# Nanobody side chains at the surface of a GntR-type HTH protein

An arginine stands out from a helix of the target, an HTH gntR-type domain-containing protein, and meets two loops of the starting nanobody. Beside it lie short strands bearing both hydrophobic and acidic side chains. All structures and binding effects here come from computation, and none is an experimental result.

Target sequence: MVPTEGNTVPPRYRYEQIADDLAERIASGEFAPGSKLPSRRELIEHYGVTEPVIDRAMQILRIKGITETLPGVGVFVAE

Starting nanobody: QVQLVESGGGLVQAGGSLRLSCAASGSIDSNLTAGWYRQAPGKERELVAAITSGGRTEYADSVKGRFTISRDNAKNTVYLQMNSLKPEDTAVYYCNFGDYYGDYTYPGGADYWGKGTPVTVSS

Co-folded model of the target and the binder:
């Protein structure tokens, strides 16, 4: 069966692309379950985007249950 | 609209215990981080304890070993067991459910607060 890749889809915002990339990096084991994700500053530098773009991407991950946040401590990969 | 209802506060002698409860009414995102904050007269509100939906916890240094935060995700309820209470624990305690990144909630994200429950610890 041939994949449907290459079909026209609505353009994705940069923050959606980053959320997908982070989810894939987590799923591949780059960031282990229960581990702390890179800081906001590190993610901004890695993706070359502004703070609001990173914040939206991270919110998507939290809503999906992929990550969880402890105030004043950091963002963690969900177990 | 979500409402948070705290209970379990009151007057207790030093060395005593209280168990605070906070239930969210209405529909709430089960992945929100829950927490207890407190504010004594003349002081800024401070984090006492936080717990993620997955059970990861953090405590203020002043309450470690004495207080325990827990939650029941099915009931959208967060608890604070406060043991070995000291007069310095006297404050109004507020529960919170929030969509956090760092110390702050996301713009436009959930940030629900209770009205507060007073706790007085007498010497």
């Amino acid at each position: 069966m041939v994949p449907t890749e290459g079909n026209t889809v609505p353009p994705r915002y940069r923050y959606e692309q980053i959320a997908d990339d982070l989810a894939e990096r987590i799923a591949s084991g780059e960031f282990a379950p229960g581990s702390k994700l890179p800081s906001r500053r590190e993610l901004i530098e890695h993706y070359g985007v502004t703070e609001p773009v990173i914040d939206r991407a991270m919110q998507i991950l939290r809503i999906k249950g992929i990550t969880e946040t402890l105030p004043g401590v950091g963002v963690f990969v969900a177990e | 609209q979500v409402q948070l209802v705290e209970s379990g506060g009151g007057l207790v002698q030093a060395g005593g215990s209280l168990r605070l409860s906070c239930a969210a009414s209405g529909s709430i995102d089960s992945n929100l981080t829950a927490g207890w904050y407190r504010q004594a007269p003349g002081k800024e509100r401070e984090l006492v304890a936080a717990i993620t939906s997955g059970g990861r916890t953090e405590y203020a240094d002043s309450v470690k070993g004495r207080f325990t935060i827990s939650r029941d995700n099915a009931k959208n309820t967060v608890y604070l067991q406060m043991n070995s209470l000291k007069p310095e624990d006297t404050a109004v305690y507020y529960c919170n459910f929030g969509d956090y990144y760092g110390d702050y909630t996301y713009p436009g994200g959930a940030d629900y607060w209770g009205k507060g429950t007073p706790v007085t610890v007498s010497s």

Residues are numbered sequentially along each chain, without an antibody numbering scheme. Each candidate makes one or more swaps in the best design so far and is compared with it.

## The strand face, CDR1 and CDR2

For T33F, predicted binding to the target is lower. The binder's Thr33, in CDR1, hydrogen-bonds to the backbone of target Thr69 and rests against Pro71. Phenylalanine lacks the hydroxyl and is much larger, either of which could matter. The candidate has no reliable docked structure.

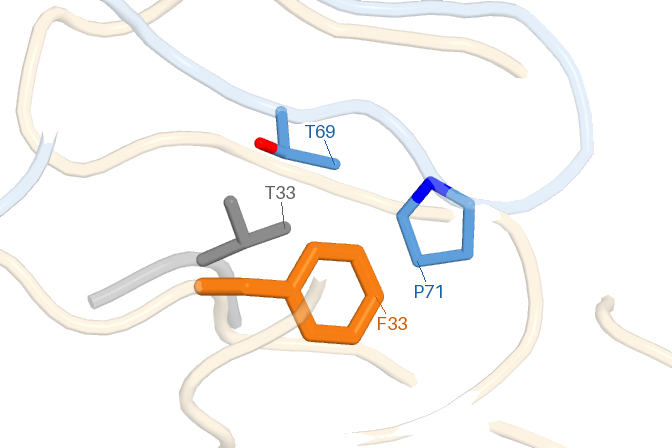
T33F beside target Thr69 and Pro71, with the old side chain gray, the new one orange and target residues blue. These views use one predicted model apiece and draw its polar contacts as dashes; the text follows the consensus of the predictions, so the two can differ.

Introducing R56Y and Y106N together greatly decreases predicted affinity. In CDR2, Arg56 forms salt bridges with target Glu68 and Glu79, hydrogen-bonds to the Gly34 backbone and lies across Leu70 and Phe76. In CDR3, Tyr106 covers the target helix at Asp55, Met58 and Gln59. The pair removes a charge and a broad ring, leaving the pose uncertain and their separate effects unknown.

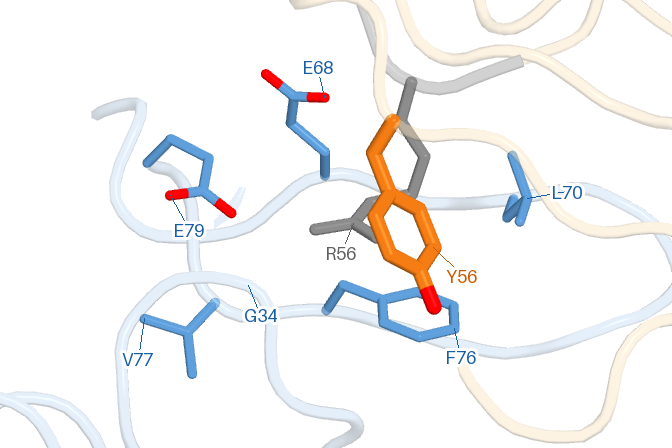
R56Y with target Gly34, Glu68, Leu70, Phe76 and Glu79.

When introduced into this binder, T52S impairs modelled binding. Thr52 of CDR2 hydrogen-bonds to target Glu68 and presses against it and Leu70. Serine retains a hydroxyl, yet no dependable pose emerges, suggesting that threonine's methyl group supplies packing or orients the hydrogen bond.

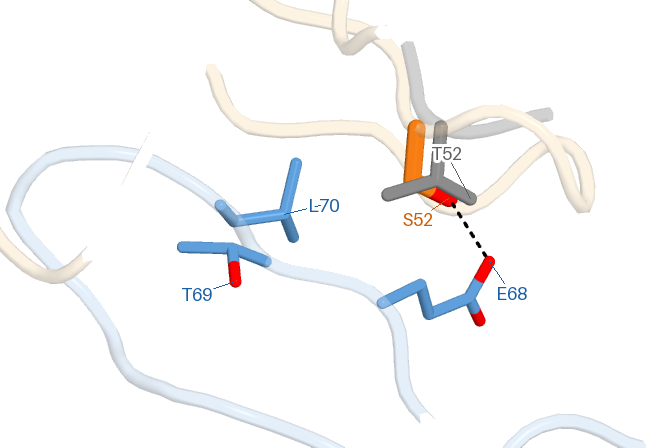
T52S with target Glu68, Thr69 and Leu70.

For R56Y alone, computed binding is lower, and the binder's placement is unresolved. Tyrosine could in principle cover target Leu70 and Phe76, but it cannot form salt bridges with Glu68 and Glu79. This patch appears to suit a long side chain with a positive tip.

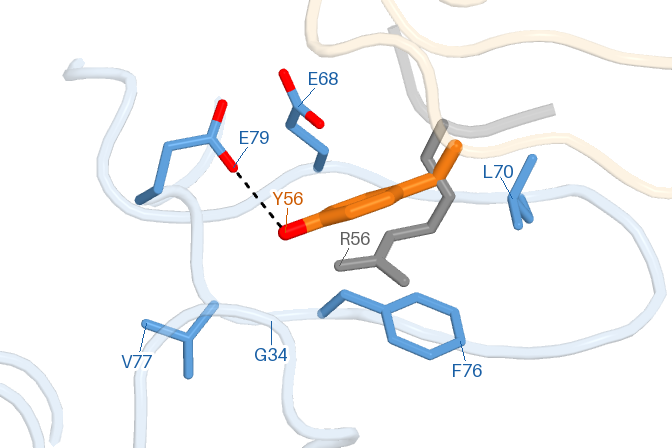
R56Y amid target Glu68, Leu70, Phe76 and Glu79.

Introducing T33A decreases expected affinity, again without a trustworthy pose. Alanine adds no bulk, so crowding cannot explain both results at this position. Like phenylalanine, it loses the hydroxyl that reaches the backbone of target Thr69, a plausible common cause.

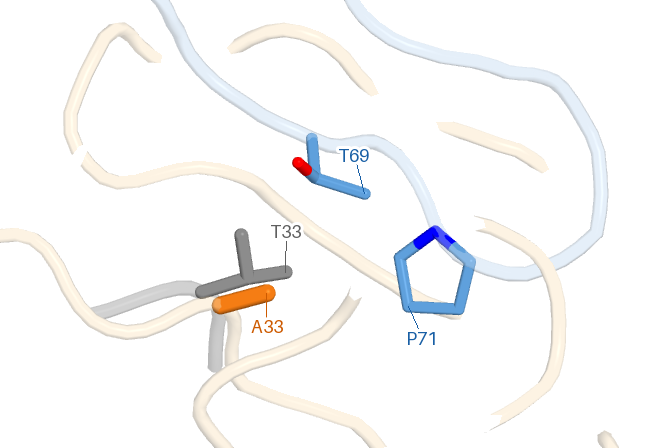
T33A next to target Thr69 and Pro71.

Together, G54L, R56Y and Y101E severely impair predicted binding. Gly54 of CDR2 hydrogen-bonds through its backbone to target Glu68, while Tyr101 of CDR3 contacts target Arg40, Asp55, Met58 and Val75. Besides losing Arg56, the candidate adds bulk to CDR2 and may bring a negative charge near Asp55. It docks unconvincingly, and no one swap can be blamed. The starting nanobody remains the best design so far.

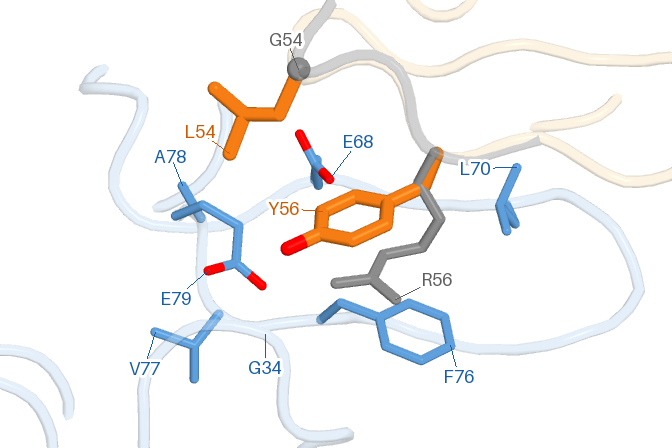
G54L and R56Y, laid onto the earlier design's pose, near target Glu68, Phe76 and Glu79.

## Across the helix and strands

For E58K, D99E and Y101R combined, predicted binding is higher. Lys58 in CDR2 lies against target Leu70 and Val73, as the glutamate did. Glu99 in CDR3 keeps the hydrogen bond to target Gln59 and the salt bridge to Arg62, adding packing against Gln59. Arg101 exchanges tyrosine's packing for a salt bridge with target Asp55, although it approaches the like-charged Arg40.

Elsewhere, the binder's Ala50 replaces Thr33 against target Pro71, and its Tyr106 gains a hydrogen bond to the Asp55 backbone. The new salt bridge may help, but this comparison cannot apportion credit. All three swaps carry forward.

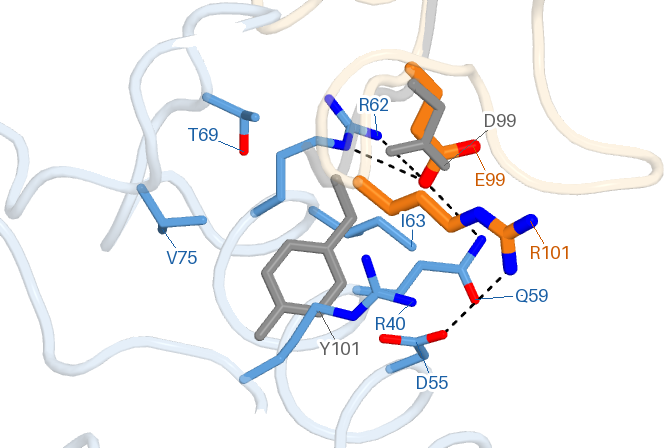
Y101R and D99E with target Arg40, Asp55, Gln59 and Arg62.

Introducing T52Y sharply decreases modelled affinity, and the complex cannot be placed with confidence. The ring is probably too large for threonine's place against target Glu68 and Leu70. With serine also unfavorable, the position seems to require a close fit.

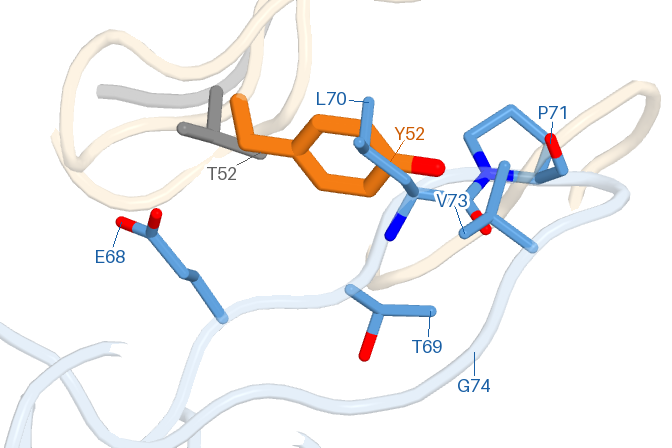
T52Y, laid onto the earlier design's pose, with target Glu68, Leu70 and Pro71.

When introduced together, A50M, G54N and D103L strongly impair computed binding. Methionine enlarges the small CDR2 residue against target Pro71, and asparagine adds a side chain near Glu68. Leucine removes the hydrogen bond from Asp103 of CDR3 to the backbone of target Gly72. No credible pose remains to distinguish these possible causes.

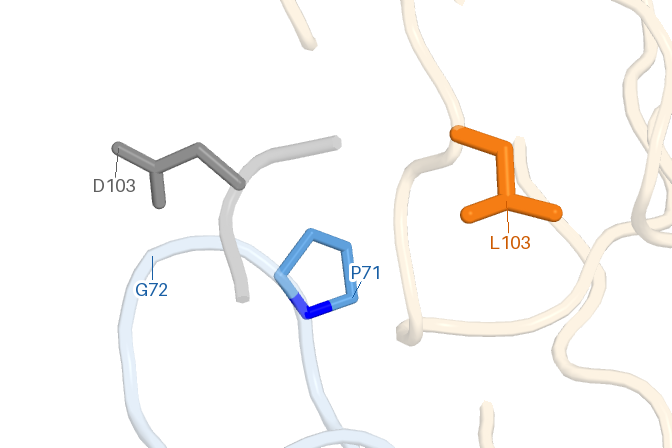
D103L, laid onto the earlier design's pose, beside target Pro71 and Gly72.

For G54E, expected binding is much lower, with no well-defined docking. Glutamate would add negative charge near target Glu68 and Glu79. However, the candidates with neutral replacements also fare badly, albeit with other swaps present. A need for glycine's small size or backbone freedom would fit all of them.

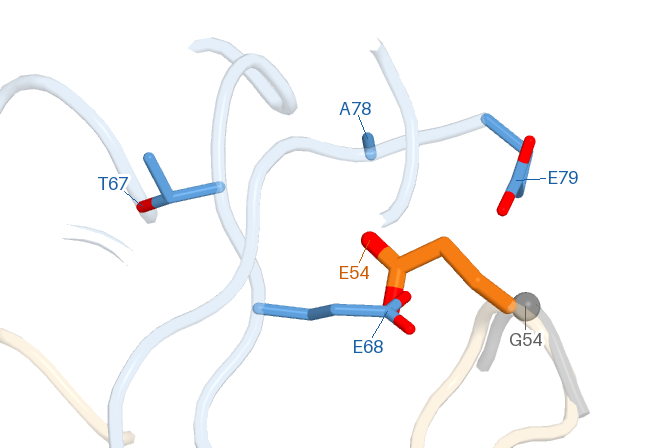
G54E, laid onto the earlier design's pose, near target Glu68 and Glu79.

Introducing N31R, L32F and G54Y greatly decreases predicted affinity and leaves the orientation in doubt. In CDR1, Asn31 hydrogen-bonds with target Arg62, which the binder's Leu32 only grazes. The new arginine may repel Arg62, but Gly54 is also lost, so the CDR1 swaps cannot be judged separately. The design with Lys58, Glu99 and Arg101 stands.

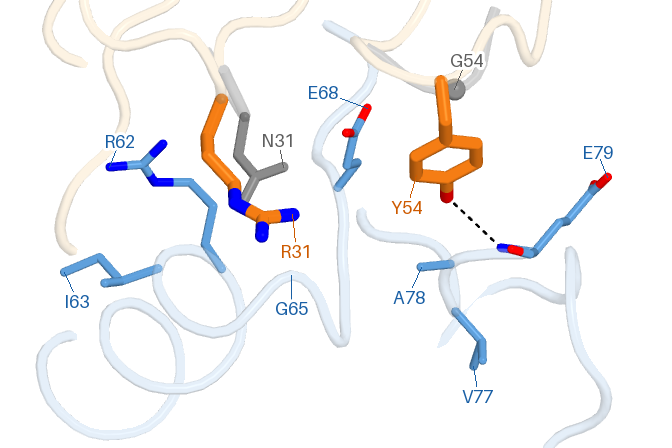
G54Y and N31R with target Arg62, Ile63, Glu68 and Glu79.

## The hydrophobic patch and the helix charges

When introduced into this binder, K58L has little effect on predicted binding. Leucine meets target Leu70 and Val73 just as lysine does, suggesting that a hydrocarbon stretch is sufficient here. The binder's Asn31 gains a hydrogen bond to the target backbone, while its Asp103 and Tyr106 lose theirs. Lys58 is retained.

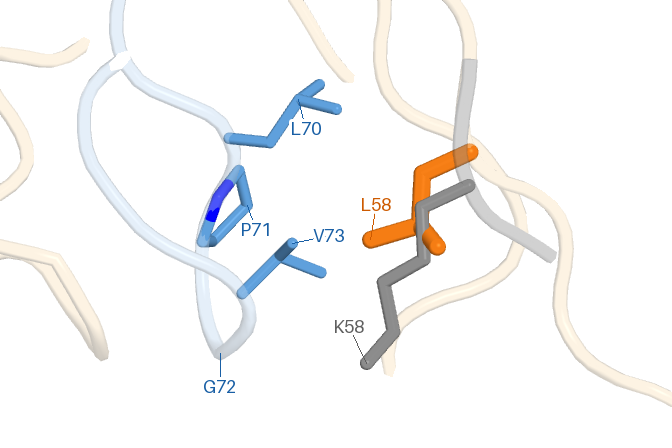
K58L with target Leu70, Pro71 and Val73.

For E99D, which restores the starting residue, modelled binding is higher. Aspartate keeps the salt bridge to target Arg62 and the hydrogen bond to Gln59, though it no longer packs against Gln59. The binder's Thr33 regains contact with target Pro71. The shorter acid may let the loops seat better, and the earlier combination probably improved despite D99E. Asp99 is kept.

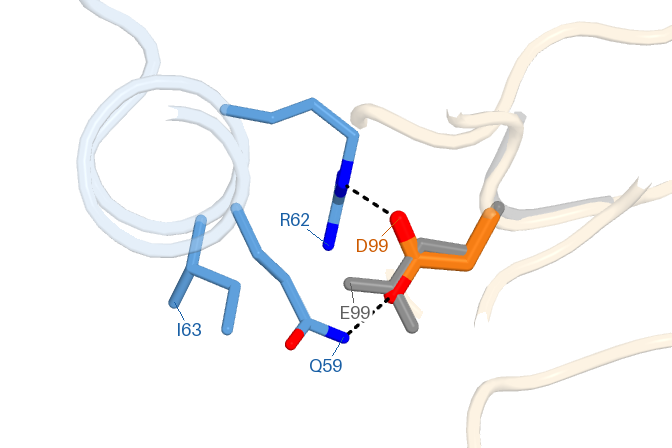
E99D with target Gln59, Arg62 and Ile63.

Introducing R101Y, also a reversion, decreases computed affinity. Tyrosine recovers its packing against target Arg40, Asp55, Met58 and Val75 but gives up the salt bridge to Asp55. That charge pair appears to be worth more than the ring's wider contact, even with Arg40 nearby. Arg101 stays.

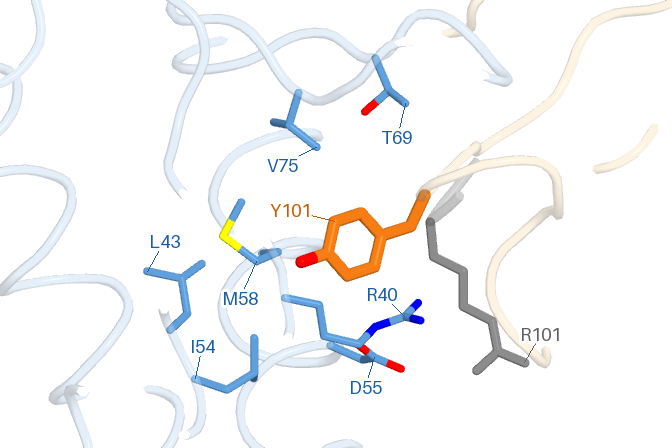
R101Y with target Arg40, Asp55, Met58 and Val75.

## The rim and the acidic patch

Together, I51Y and G54P markedly impair expected binding, and no pose is well supported. Ile51 of CDR2 merely brushes target Leu70. Proline restricts the backbone and has no amide hydrogen to donate to target Glu68. This fits the other Gly54 results, although the tyrosine may also contribute.

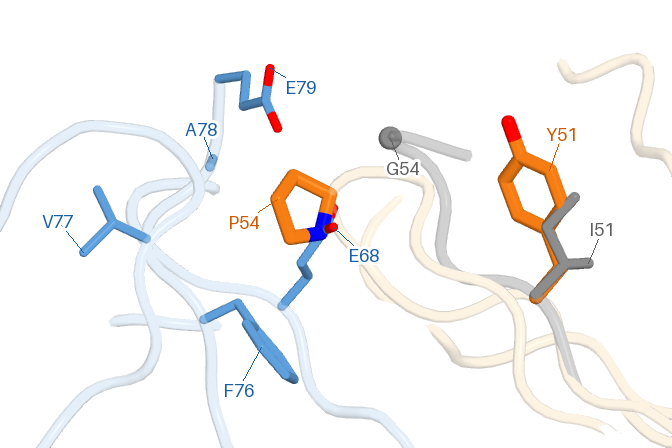
G54P and I51Y, laid onto the earlier design's pose, near target Glu68, Phe76 and Glu79.

For I51N with D103E, predicted binding is higher. Asn51 has no consistent contact with the target. Glu103 only skims target Pro71 and Gly72, losing aspartate's hydrogen bond, and the binder's Asp99 stops packing against Arg62. These contacts do not explain the gain, and neither swap is isolated. Both enter the best design so far.

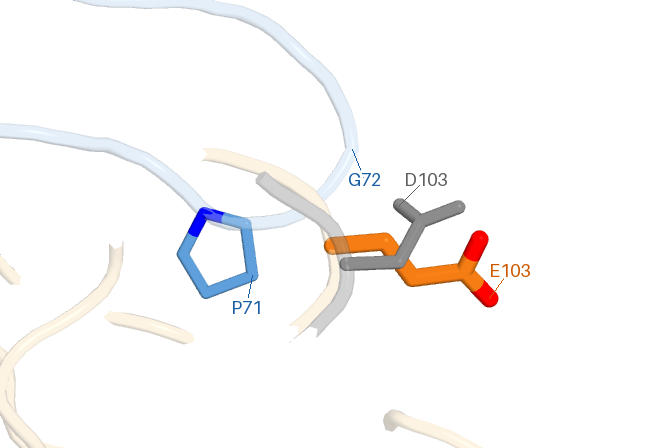
D103E beside target Pro71 and Gly72.

Introducing N31G increases modelled affinity. In this background, Asn31 makes only glancing contact with target Arg62, Ile63 and Gly65, and glycine retains just a light touch on Arg62. No new interaction accounts for the gain, though glycine may let CDR1 relax. Gly31 carries forward.

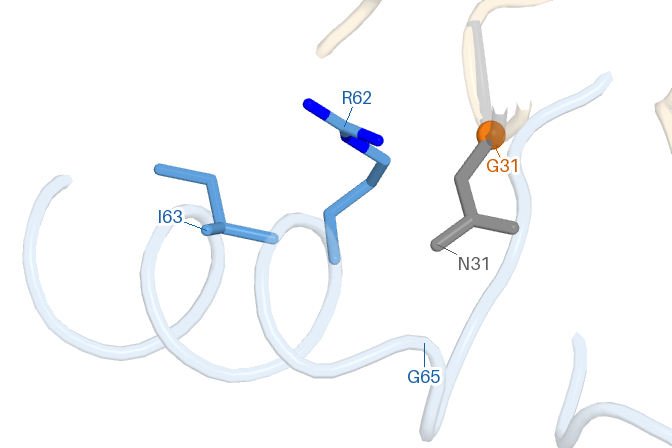
N31G near target Arg62, Ile63 and Gly65.

When introduced into this updated binder, R56Y severely impairs predicted binding and yields no reliable pose. Arg56 still bridges target Glu68 and Glu79 in the best design so far. The changes elsewhere do not appear to compensate for its loss, and the arginine stays.

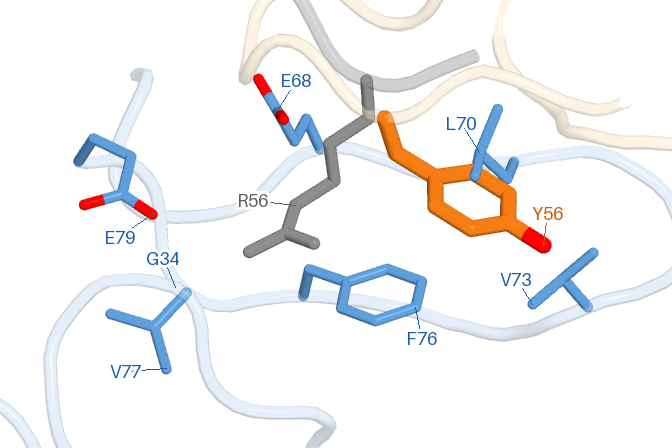
R56Y, laid onto the earlier design's pose, with target Glu68, Leu70, Phe76 and Glu79.

## The whole interface

The best design overall carries N31G, I51N, E58K, Y101R and D103E. Its predicted binding is far better than that of the starting nanobody, and its interface is modelled with confidence.

Final nanobody: QVQLVESGGGLVQAGGSLRLSCAASGSIDSGLTAGWYRQAPGKERELVAANTSGGRTKYADSVKGRFTISRDNAKNTVYLQMNSLKPEDTAVYYCNFGDYRGEYTYPGGADYWGKGTPVTVSS

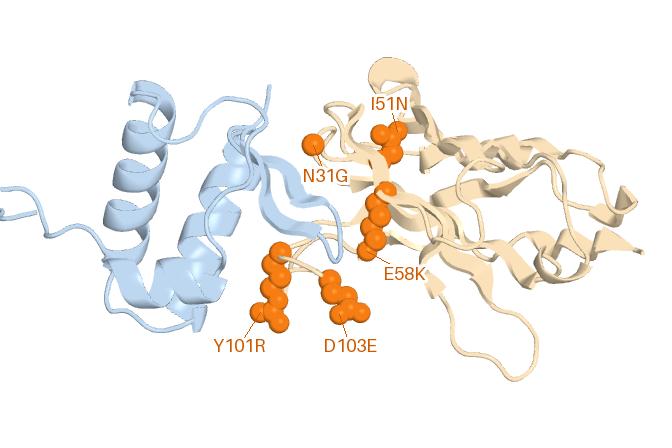
The final complex, with the target pale blue, the binder pale orange and side chains that differ from the start as orange spheres.

On the strand face, the predictions favor an arginine at binder position 56, pairing with target Glu68 and Glu79 while crossing Leu70 and Phe76. They favor glycine at 54 and threonine at 33 and 52, where compact side chains combine hydrogen bonding with packing. The binder's Ala50 and Tyr100 also cover target Pro71, though neither is tested alone. Lysine and leucine serve about equally at 58, against target Leu70 and Val73.

Along the helix, the predictions favor complementary charges: aspartate over glutamate at binder position 99, facing target Arg62, and arginine over tyrosine at 101, facing Asp55. The binder's Asp29 also pairs with Arg62, and its Tyr106 covers Met58 and Gln59, although their individual contributions are unknown. At the rim, glycine is preferred to asparagine at 31.

The changes to avoid, according to these predictions, are replacing the binder's Arg56 with a neutral ring, adding a side chain at 54, and making either threonine larger or smaller.